Biochemist: The target is a DUF2470 domain-containing protein from Rhizopus: MSDPILPHSPSISAYMSVHEATNLAYVRYFGQVDQATKATFKSLNARQFTLDYTLSDGTTGQVSIPFKTPLTDRQEVRPVLESMAKEAEDALGLVRKEMMFF

The starting antibody Fv, with heavy (HC) and light (LC) chains each numbered sequentially, is: VH: QVQLLESGAVLARPGTSVKISCKASGFTSADYYLHWVKQRPGQGLEWIGGNEVGSGKAMYDPKFQGRVTITADTSTSTVFMELSSLRSEDTAVYYCARQDAWKINYWGQGTLVTVSS VL: DIQMTQSPSSLSASVGDRVTITCKASQDIDGFVSWYQQKPEKAPKSLIYYADSLMDGVPSRFSGSGSGTDYTLTISSLQPEDFATYYCLQSLRFPYTFGGGTKVEIK

This is the structural model for those sequences.
């Protein structure tokens, strides 16, 4: 079977590329690049997505983050990426629950 | 309850500036876009720009010719839109809208800005 | 910039009718379209995102469809509370752009 996600990589990557805080959370948490200060979503396929990152000293790199299971259609991309973003943001202390107010 | 509360109506003269606000309550996410949307009387919706609150990165429609500045104060959960060199066609209701991930979840009630001499 | 051409600009319909509203993007937006309902003097209400995903609390009579450049909002059986103006929005790239709107009127 051909990769059902790959044809959507240009559009999804274009959309995700402007969500820098989310991309940074992916790189820091799943990519284990704690020192990254910038991140850009570059591509995806059914098995993984790939981000470029920059360290504070200007050094650049790239990381690929696998999905837990291969994706089977484009409608799976949004909920999986959202779930991974929430996991990364929670682990990094970037997201608080709305019930934190008295 | 998640709410976006916009600042009150403004009456302004041509050539001056206005700064309006959109305060979020009920959530503290560090990564969302807050958009500003313009609607002139009897007209459709027009996107002005947005701010990625976590990064401070702002994007604008070039039609505003550098007259708009969108900023955020994360300590107060408030996003601002400043529009300068006001013209009569800037008379409109200005909505803030919060985008979480792939969807706009929340809209403010709108701020009427009236530009008259 | 991506332009969104929405049609029709207005329509008249009866309660119970099936209503379709279309938006055509000037370039492929791969499903990055959302739909909004607006009643007079009210803020817009989000209905659909990513072409066909329904917002929580929106009745199932609303549906979205389409691909590439051509997208449709459908109301399967129009209800009295559905008389409003509807807008599409492309959100693939900045600047985000709205369609011109479709006013749905009774009768």
């Amino acid at each position: 079977m051909s990769d059902p996600i790959l044809p959507h990589s240009p559009s999804i990557s274009a959309y995700m590329s402007v969500h820098e805080a989310t991309n940074l959370a992916y790189v820091r948490y799943f990519g284990q690049v704690d020192q990254a200060t910038k991140a850009t979503f570059k591509s995806l396929n059914a098995r993984q997505f790939t981000l470029d990152y920059t360290l504070s000293d200007g050094t650049t790199g790239q990381v690929s983050i696998p999905f837990k299971t291969p994706l089977t259609d484009r409608q799976e991309v949004r909920p999986v990426l959202e779930s991974m973003a929430k996991e990364a943001e929670d682990a990094l202390g970037l997201v608080r629950k709305e019930m934190m107010f008295f | 309850q998640v709410q976006l509360l916009e600042s009150g109506a403004v009456l302004a003269r041509p050539g001056t500036s206005v700064k309006i606000s959109c305060k979020a309550s009920g959530f503290t996410s560090a990564d969302y876009y807050l958009h500003w949307v313009k609607q002139r009387p009897g007209q459709g919706l027009e996107w002005i720009g947005g701010n990625e609150v976590g990064s401070g990165k702002a994007m604008y429609d070039p039609k505003f010719q550098g007259r708009v500045t969108i900023t955020a104060d994360t300590s107060t959960s408030t996003v601002f839109m400043e529009l300068s060199s006001l013209r009569s066609e800037d008379t409109a209701v200005y909505y803030c809208a919060r985008q979480d991930a792939w969807k706009i979840n929340y809209w403010g009630q709108g701020t009427l800005v009236t530009v008259s001499s | 910039d991506i332009q969104m051409t929405q049609s029709p600009s207005s329509l008249s319909a009866s309660v119970g009718d099936r209503v379709t509203i279309t938006c055509k993007a000037s370039q492929d937006i791969d499903g990055f379209v959302s739909w909004y309902q607006q009643k007079p003097e009210k803020a817009p209400k989000s209905l659909i995102y990513y072409a066909d995903s329904l917002m929580d609390g929106v009745p199932s009579r609303f549906s979205g469809s389409g691909s590439g450049t051509d997208y449709t909002l459908t109301i399967s059986s129009l209800q009295p509370e559905d008389f409003a103006t509807y807008y599409c929005l492309q959100s693939l790239r900045f600047p985000y752009t709205f369609g011109g709107g479709t006013k749905v009127e009774i009768k």

Structural biologist: All structures and binding effects here are computed, not measured.

Biochemist: What happens with HC E52→L and LC V33→I?

Structural biologist: HC E52 packs against target E20 and hydrogen-bonds to the backbone of E20 and A21; LC V33 has no steady contact. The variant is expected to be a much weaker binder, with no reliable pose. Leucine cannot make those bonds, which may explain it.

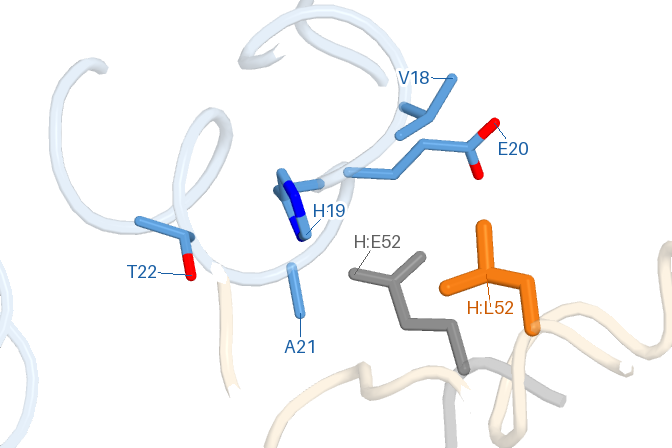
HC E52→L beside target V18 through T22, with the old side chain gray, the new one orange and the target blue. The close-ups each come from a single predicted structure, whose polar contacts are dashed; only those that persist from model to model count as bonds in the text.

Biochemist: And HC E52→A with LC D30→N?

Structural biologist: Besides HC E52's backbone bonds, this involves LC D30, which touches and hydrogen-bonds to target H8 and S11. The pair is computed to be strongly unfavorable, and the docking becomes uncertain. Either lost carboxylate could be responsible.

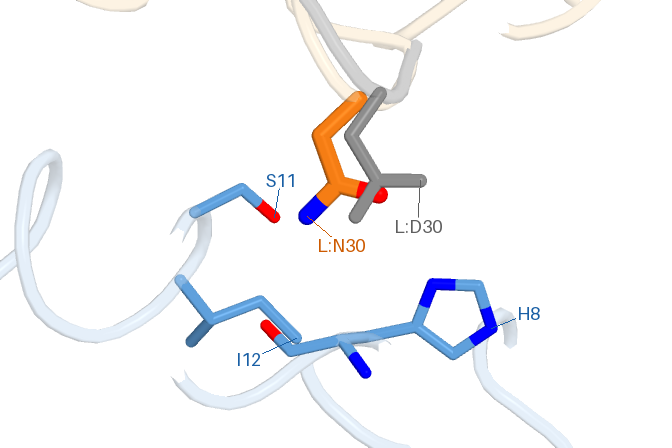
LC D30→N, overlaid on the baseline pose near target H8, S11 and I12.

Biochemist: What about LC F32→Y and LC F94→D?

Structural biologist: LC F32 lies against target S11, I12 and Y15, and LC F94 against target V18. Expect a far weaker binder, without a dependable pose. Both mutations plausibly bring polar groups into contacts that suit hydrocarbon.

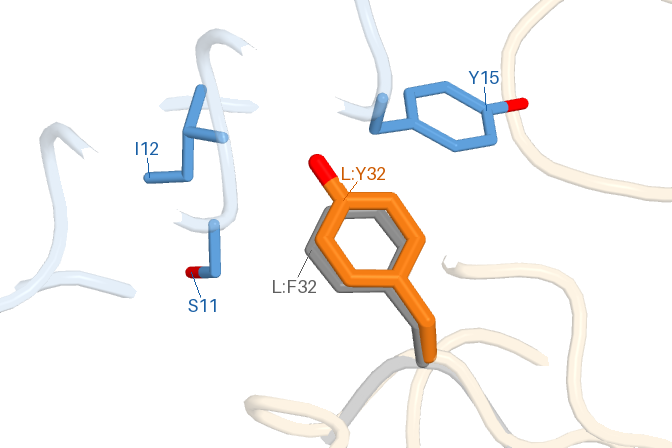
LC F32→Y, overlaid on the baseline pose near target S11, I12 and Y15.

Biochemist: How do HC D31→R and HC A101→S fare?

Structural biologist: HC D31 touches target A21 and hydrogen-bonds to T22, but sits near the like-charged E89. HC A101 meets target E82 and bonds to Y15 through its backbone. This variant is expected to be a much stronger binder and becomes the baseline. HC R31 forms a salt bridge with target E89, while HC S101 stays against E82. Relieving repulsion probably helps, though neither mutation is isolated.

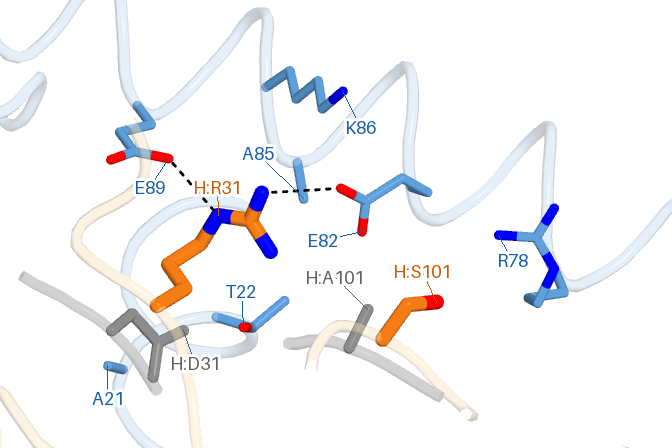
HC D31→R and A101→S with target A21, T22, R78, E82 and E89.

Biochemist: Then HC R31→S alone?

Structural biologist: The arginine rests on target T22 and E89, pairing with the latter's charge. Serine is computed to be favorable and carries forward. It hydrogen-bonds to target T22, so the salt bridge is apparently dispensable; a small, neutral donor may simply fit better.

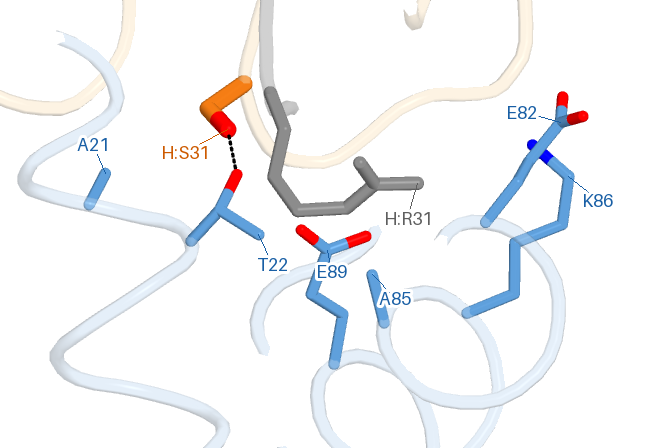
HC R31→S near target A21, T22 and E89.

Biochemist: What of HC T28→I with LC Y50→H?

Structural biologist: In the baseline, HC T28 contacts target V95 and K97, and LC Y50 covers target R74 and Q75. The result is expected to be a weaker binder. HC I28 touches target E98 and LC H50 hydrogen-bonds to R74, but LC D52 loses its salt bridge to R74 and LC S53 its bond to Q75. Those losses may outweigh the gains.

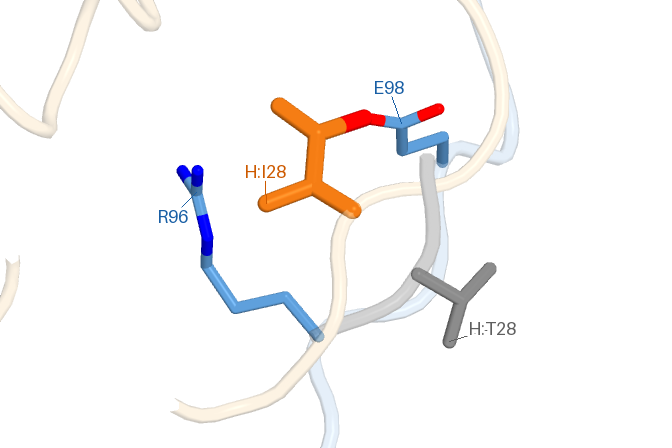
HC T28→I near target R96 and E98, with the old binder overlaid on the new pose.

Biochemist: Suppose HC F27→R joins LC D30→N?

Structural biologist: HC F27 leans on target E98, with a bond between their backbones, while LC D30 holds target H8 and S11. The combination is computed to be highly unfavorable, leaving no credible pose. LC N30 is again suspect, but again has company.

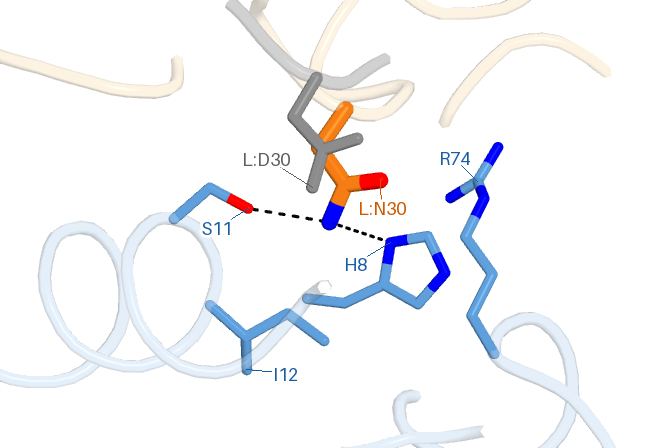
LC D30→N with target H8, S11, I12 and R74.

Biochemist: And HC S55→L with HC D100→H?

Structural biologist: HC S55 only grazes target A21, and HC D100 has no consistent contact. The variant is expected to be a stronger binder, so it becomes the baseline. HC L55 packs against target E20 and A21, and HC H100 against E82. HC S31 also gains a bond to target E89, and HC S101 one to R78. Added packing or removing an acid near target E82 could account for it.

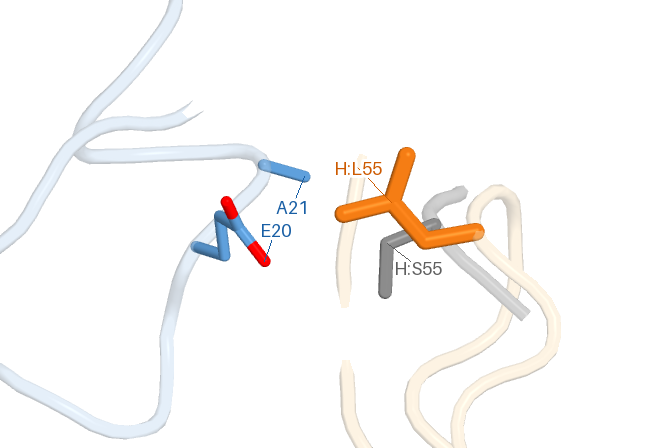
HC S55→L beside target E20 and A21.

Biochemist: What do LC Y49→R and LC L92→F do?

Structural biologist: The framework residue LC Y49 rests on target R78, and LC L92 on target S11. Together the mutations are computed to be very unfavorable, and no pose is convincing. Arginine may repel target R78, or phenylalanine may crowd S11.

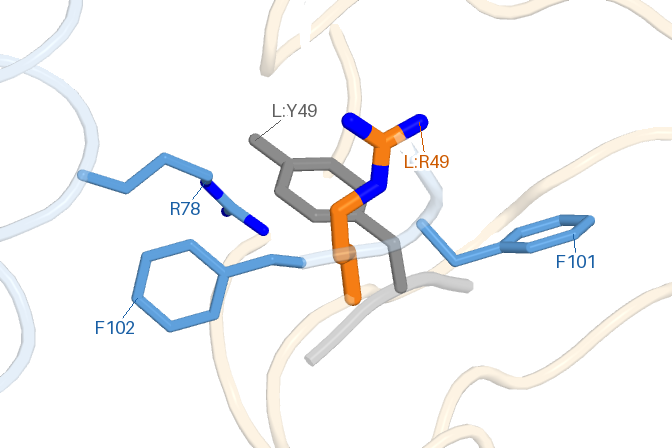
LC Y49→R with target R78, F101 and F102.

Biochemist: What if LC L92→F accompanies HC Y33→P?

Structural biologist: LC L92 touches target S11; HC Y33 packs against target V18 and H19 and hydrogen-bonds to the V18 backbone. A much weaker binder is expected, with its placement unresolved. Proline lacks the ring and hydroxyl for those contacts, although LC F92 could share the blame.

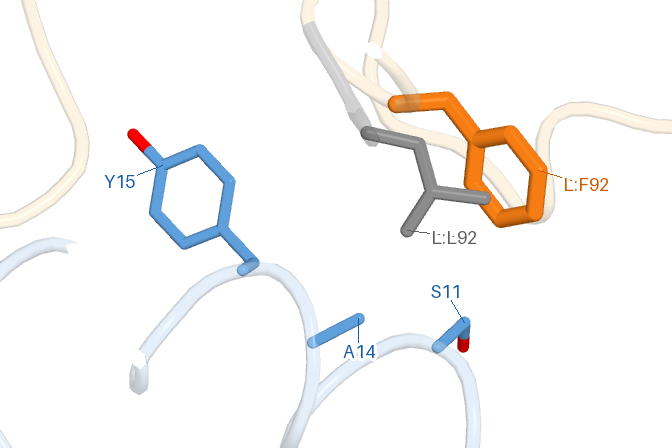
LC L92→F near target S11, A14 and Y15.

Biochemist: How about LC F32→Y with LC Y50→V?

Structural biologist: LC F32 contacts target S11, I12 and Y15, and LC Y50 contacts target R74. This is computed to be strongly unfavorable. LC Y32 keeps target S11 and Y15 but loses I12, as does HC W102, while LC V50 meets R78 instead of R74. Poorer packing around target I12 is a plausible cause.

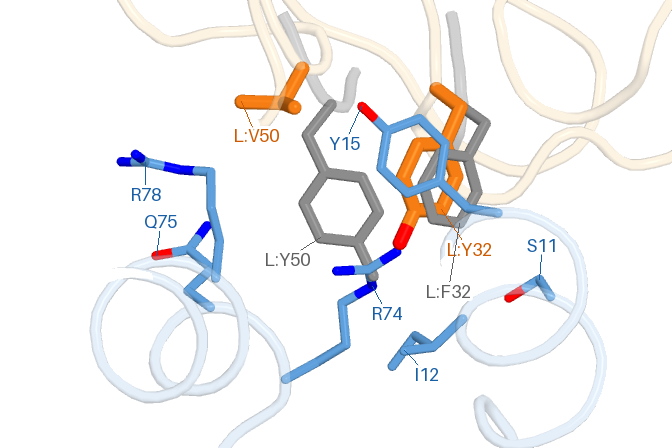
LC F32→Y and Y50→V with target S11, I12, Y15, R74 and R78.

Biochemist: And HC W102→Y with LC Y50→R?

Structural biologist: HC W102 nestles among target I12, Y15, M16, V77 and R78, its backbone bonding to Y15. LC Y50 lies on target R74. The variant is expected to be a far weaker binder and has no trustworthy pose. Tyrosine may underfill the pocket, and arginine would face another positive charge.

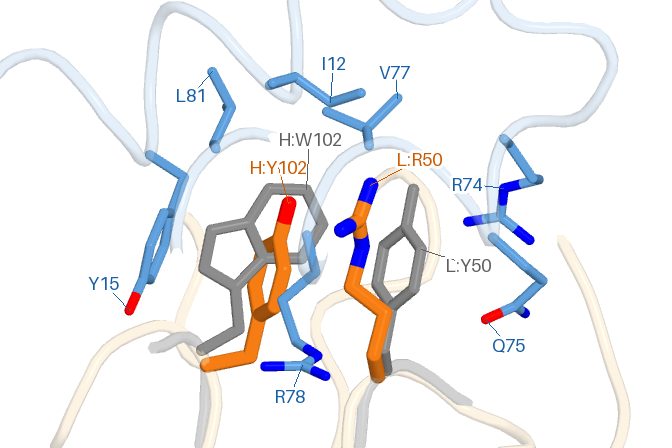
HC W102→Y and LC Y50→R, overlaid on the baseline pose near target I12, Y15, R74, V77 and R78.

Biochemist: What does LC D30→K do by itself?

Structural biologist: The aspartate hydrogen-bonds to target H8 and S11. Lysine is computed to be severely unfavorable, with no settled pose, and here one mutation is responsible. The site probably wants a short, negative acceptor, especially with target R74 nearby.

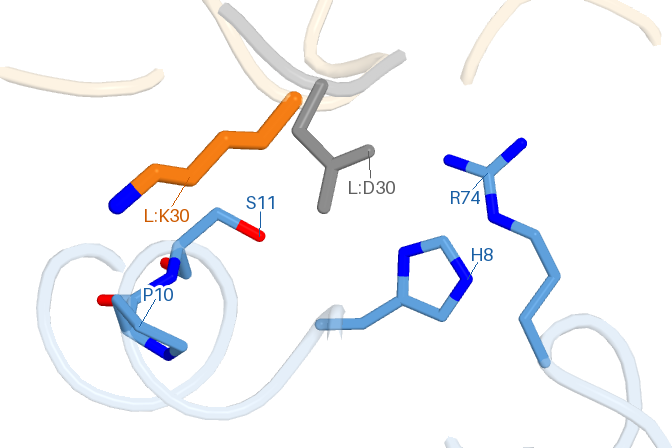
LC D30→K, overlaid on the baseline pose near target H8, P10, S11 and R74.

Biochemist: And LC D30→N with LC D52→E?

Structural biologist: LC D30 bonds to target H8 and S11, and LC D52 to target Q75. Conservative as they look, these mutations are expected to give a much weaker binder that docks ambiguously. Every LC N30 variant so far fares this way, suggesting the charge matters, though glutamate's extra length could contribute.

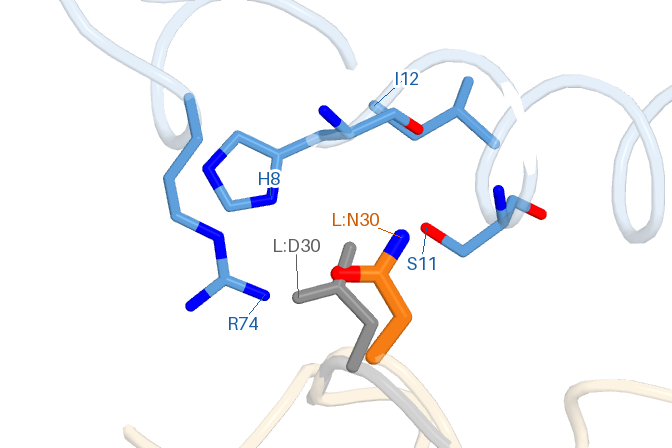
LC D30→N, overlaid on the baseline pose near target H8, S11, I12 and R74.

Biochemist: What about HC L55→N?

Structural biologist: The leucine packs against target E20 and A21. The mutation is computed to be about neutral, and the baseline stays. Asparagine merely brushes target E20, and HC S31 loses its bond to E89, so neither that packing nor that bond seems essential.

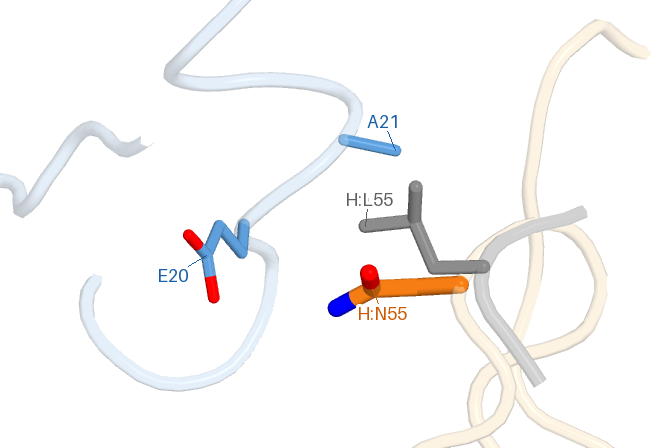
HC L55→N beside target E20 and A21.

Biochemist: And LC R93→H?

Structural biologist: LC R93 hardly reaches target A14. Binding is expected to be essentially unchanged, so arginine remains. Histidine makes equally little contact, which likely explains the tolerance.

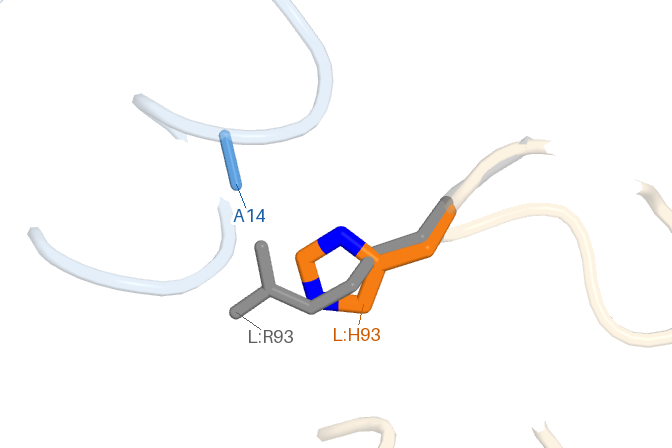
LC R93→H near target A14.

Biochemist: How do LC F32→R and LC F94→L fare?

Structural biologist: These rings cover target S11, I12 and Y15, and target V18, respectively. Replacing both is computed to be very unfavorable, with no clear pose. Arginine probably suits the largely nonpolar patch poorly, and leucine's own effect cannot be separated.

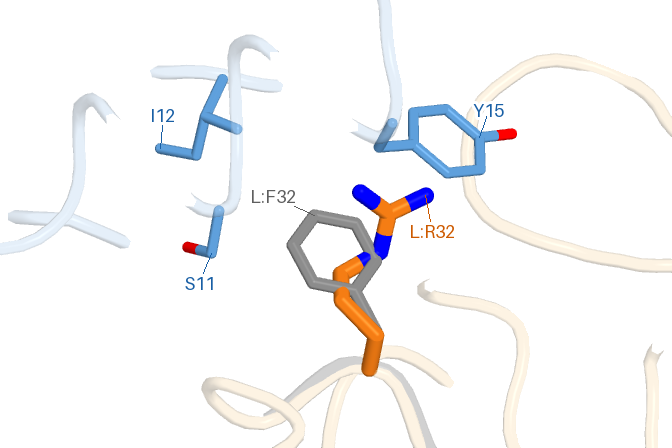
LC F32→R, overlaid on the baseline pose near target S11, I12 and Y15.

Biochemist: What about HC K57→V with HC S101→Y?

Structural biologist: HC K57 forms a salt bridge with target E20, and HC S101 hydrogen-bonds to target R78 and E82. The variant is expected to be a weaker binder. HC V57 makes no lasting contact. HC Y101 packs against target E82 and A85 and bonds to Y15 and E89, but that apparently cannot repay the lost polar contacts.

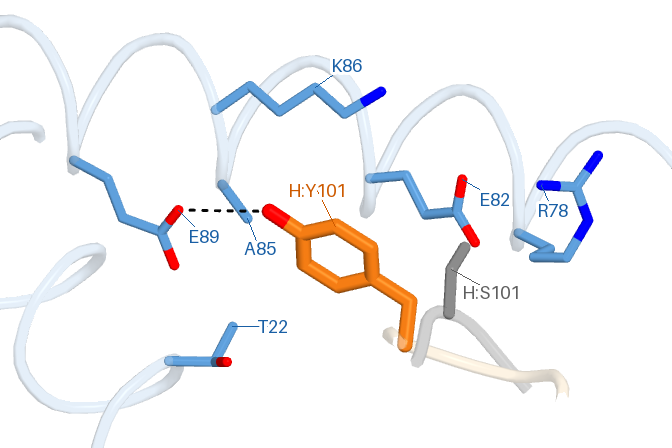
HC S101→Y with target R78, E82, A85 and E89.

Biochemist: Which design comes out best overall?

Structural biologist: The one carrying HC D31→S, S55→L, D100→H and A101→S, with LC unchanged. It has a confidently modelled interface and is expected to be a much stronger binder than the start.

Its sequence is: VH: QVQLLESGAVLARPGTSVKISCKASGFTSASYYLHWVKQRPGQGLEWIGGNEVGLGKAMYDPKFQGRVTITADTSTSTVFMELSSLRSEDTAVYYCARQHSWKINYWGQGTLVTVSS VL: DIQMTQSPSSLSASVGDRVTITCKASQDIDGFVSWYQQKPEKAPKSLIYYADSLMDGVPSRFSGSGSGTDYTLTISSLQPEDFATYYCLQSLRFPYTFGGGTKVEIK

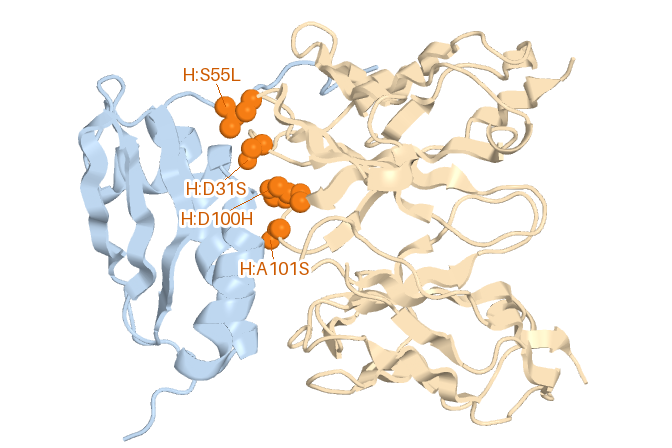
The whole final complex, with the target pale blue, the binder pale orange and the mutated side chains as orange spheres.

Biochemist: So what does this target want from a binder?

Structural biologist: The predictions favor an aromatic core around target I12, Y15 and V18, built from HC W102, HC Y33, LC F32 and LC F94, with LC Y49 and Y50 against target R78 and R74. Around it they favor well-placed polar groups: LC D30 at target H8 and S11, HC E52 at the backbone of target E20 and A21, and HC K57 opposite E20. Small hydroxyl side chains suit HC 31 and 101, while HC 55 and LC 93 tolerate some change.

Most of this rests on paired mutations; the firmest lessons are serine over arginine at HC 31 and aspartate over lysine at LC 30. The predictions argue against acids near target E82 and E89, positive charges facing target R74 and R78, and shrinking the core rings or making them more polar.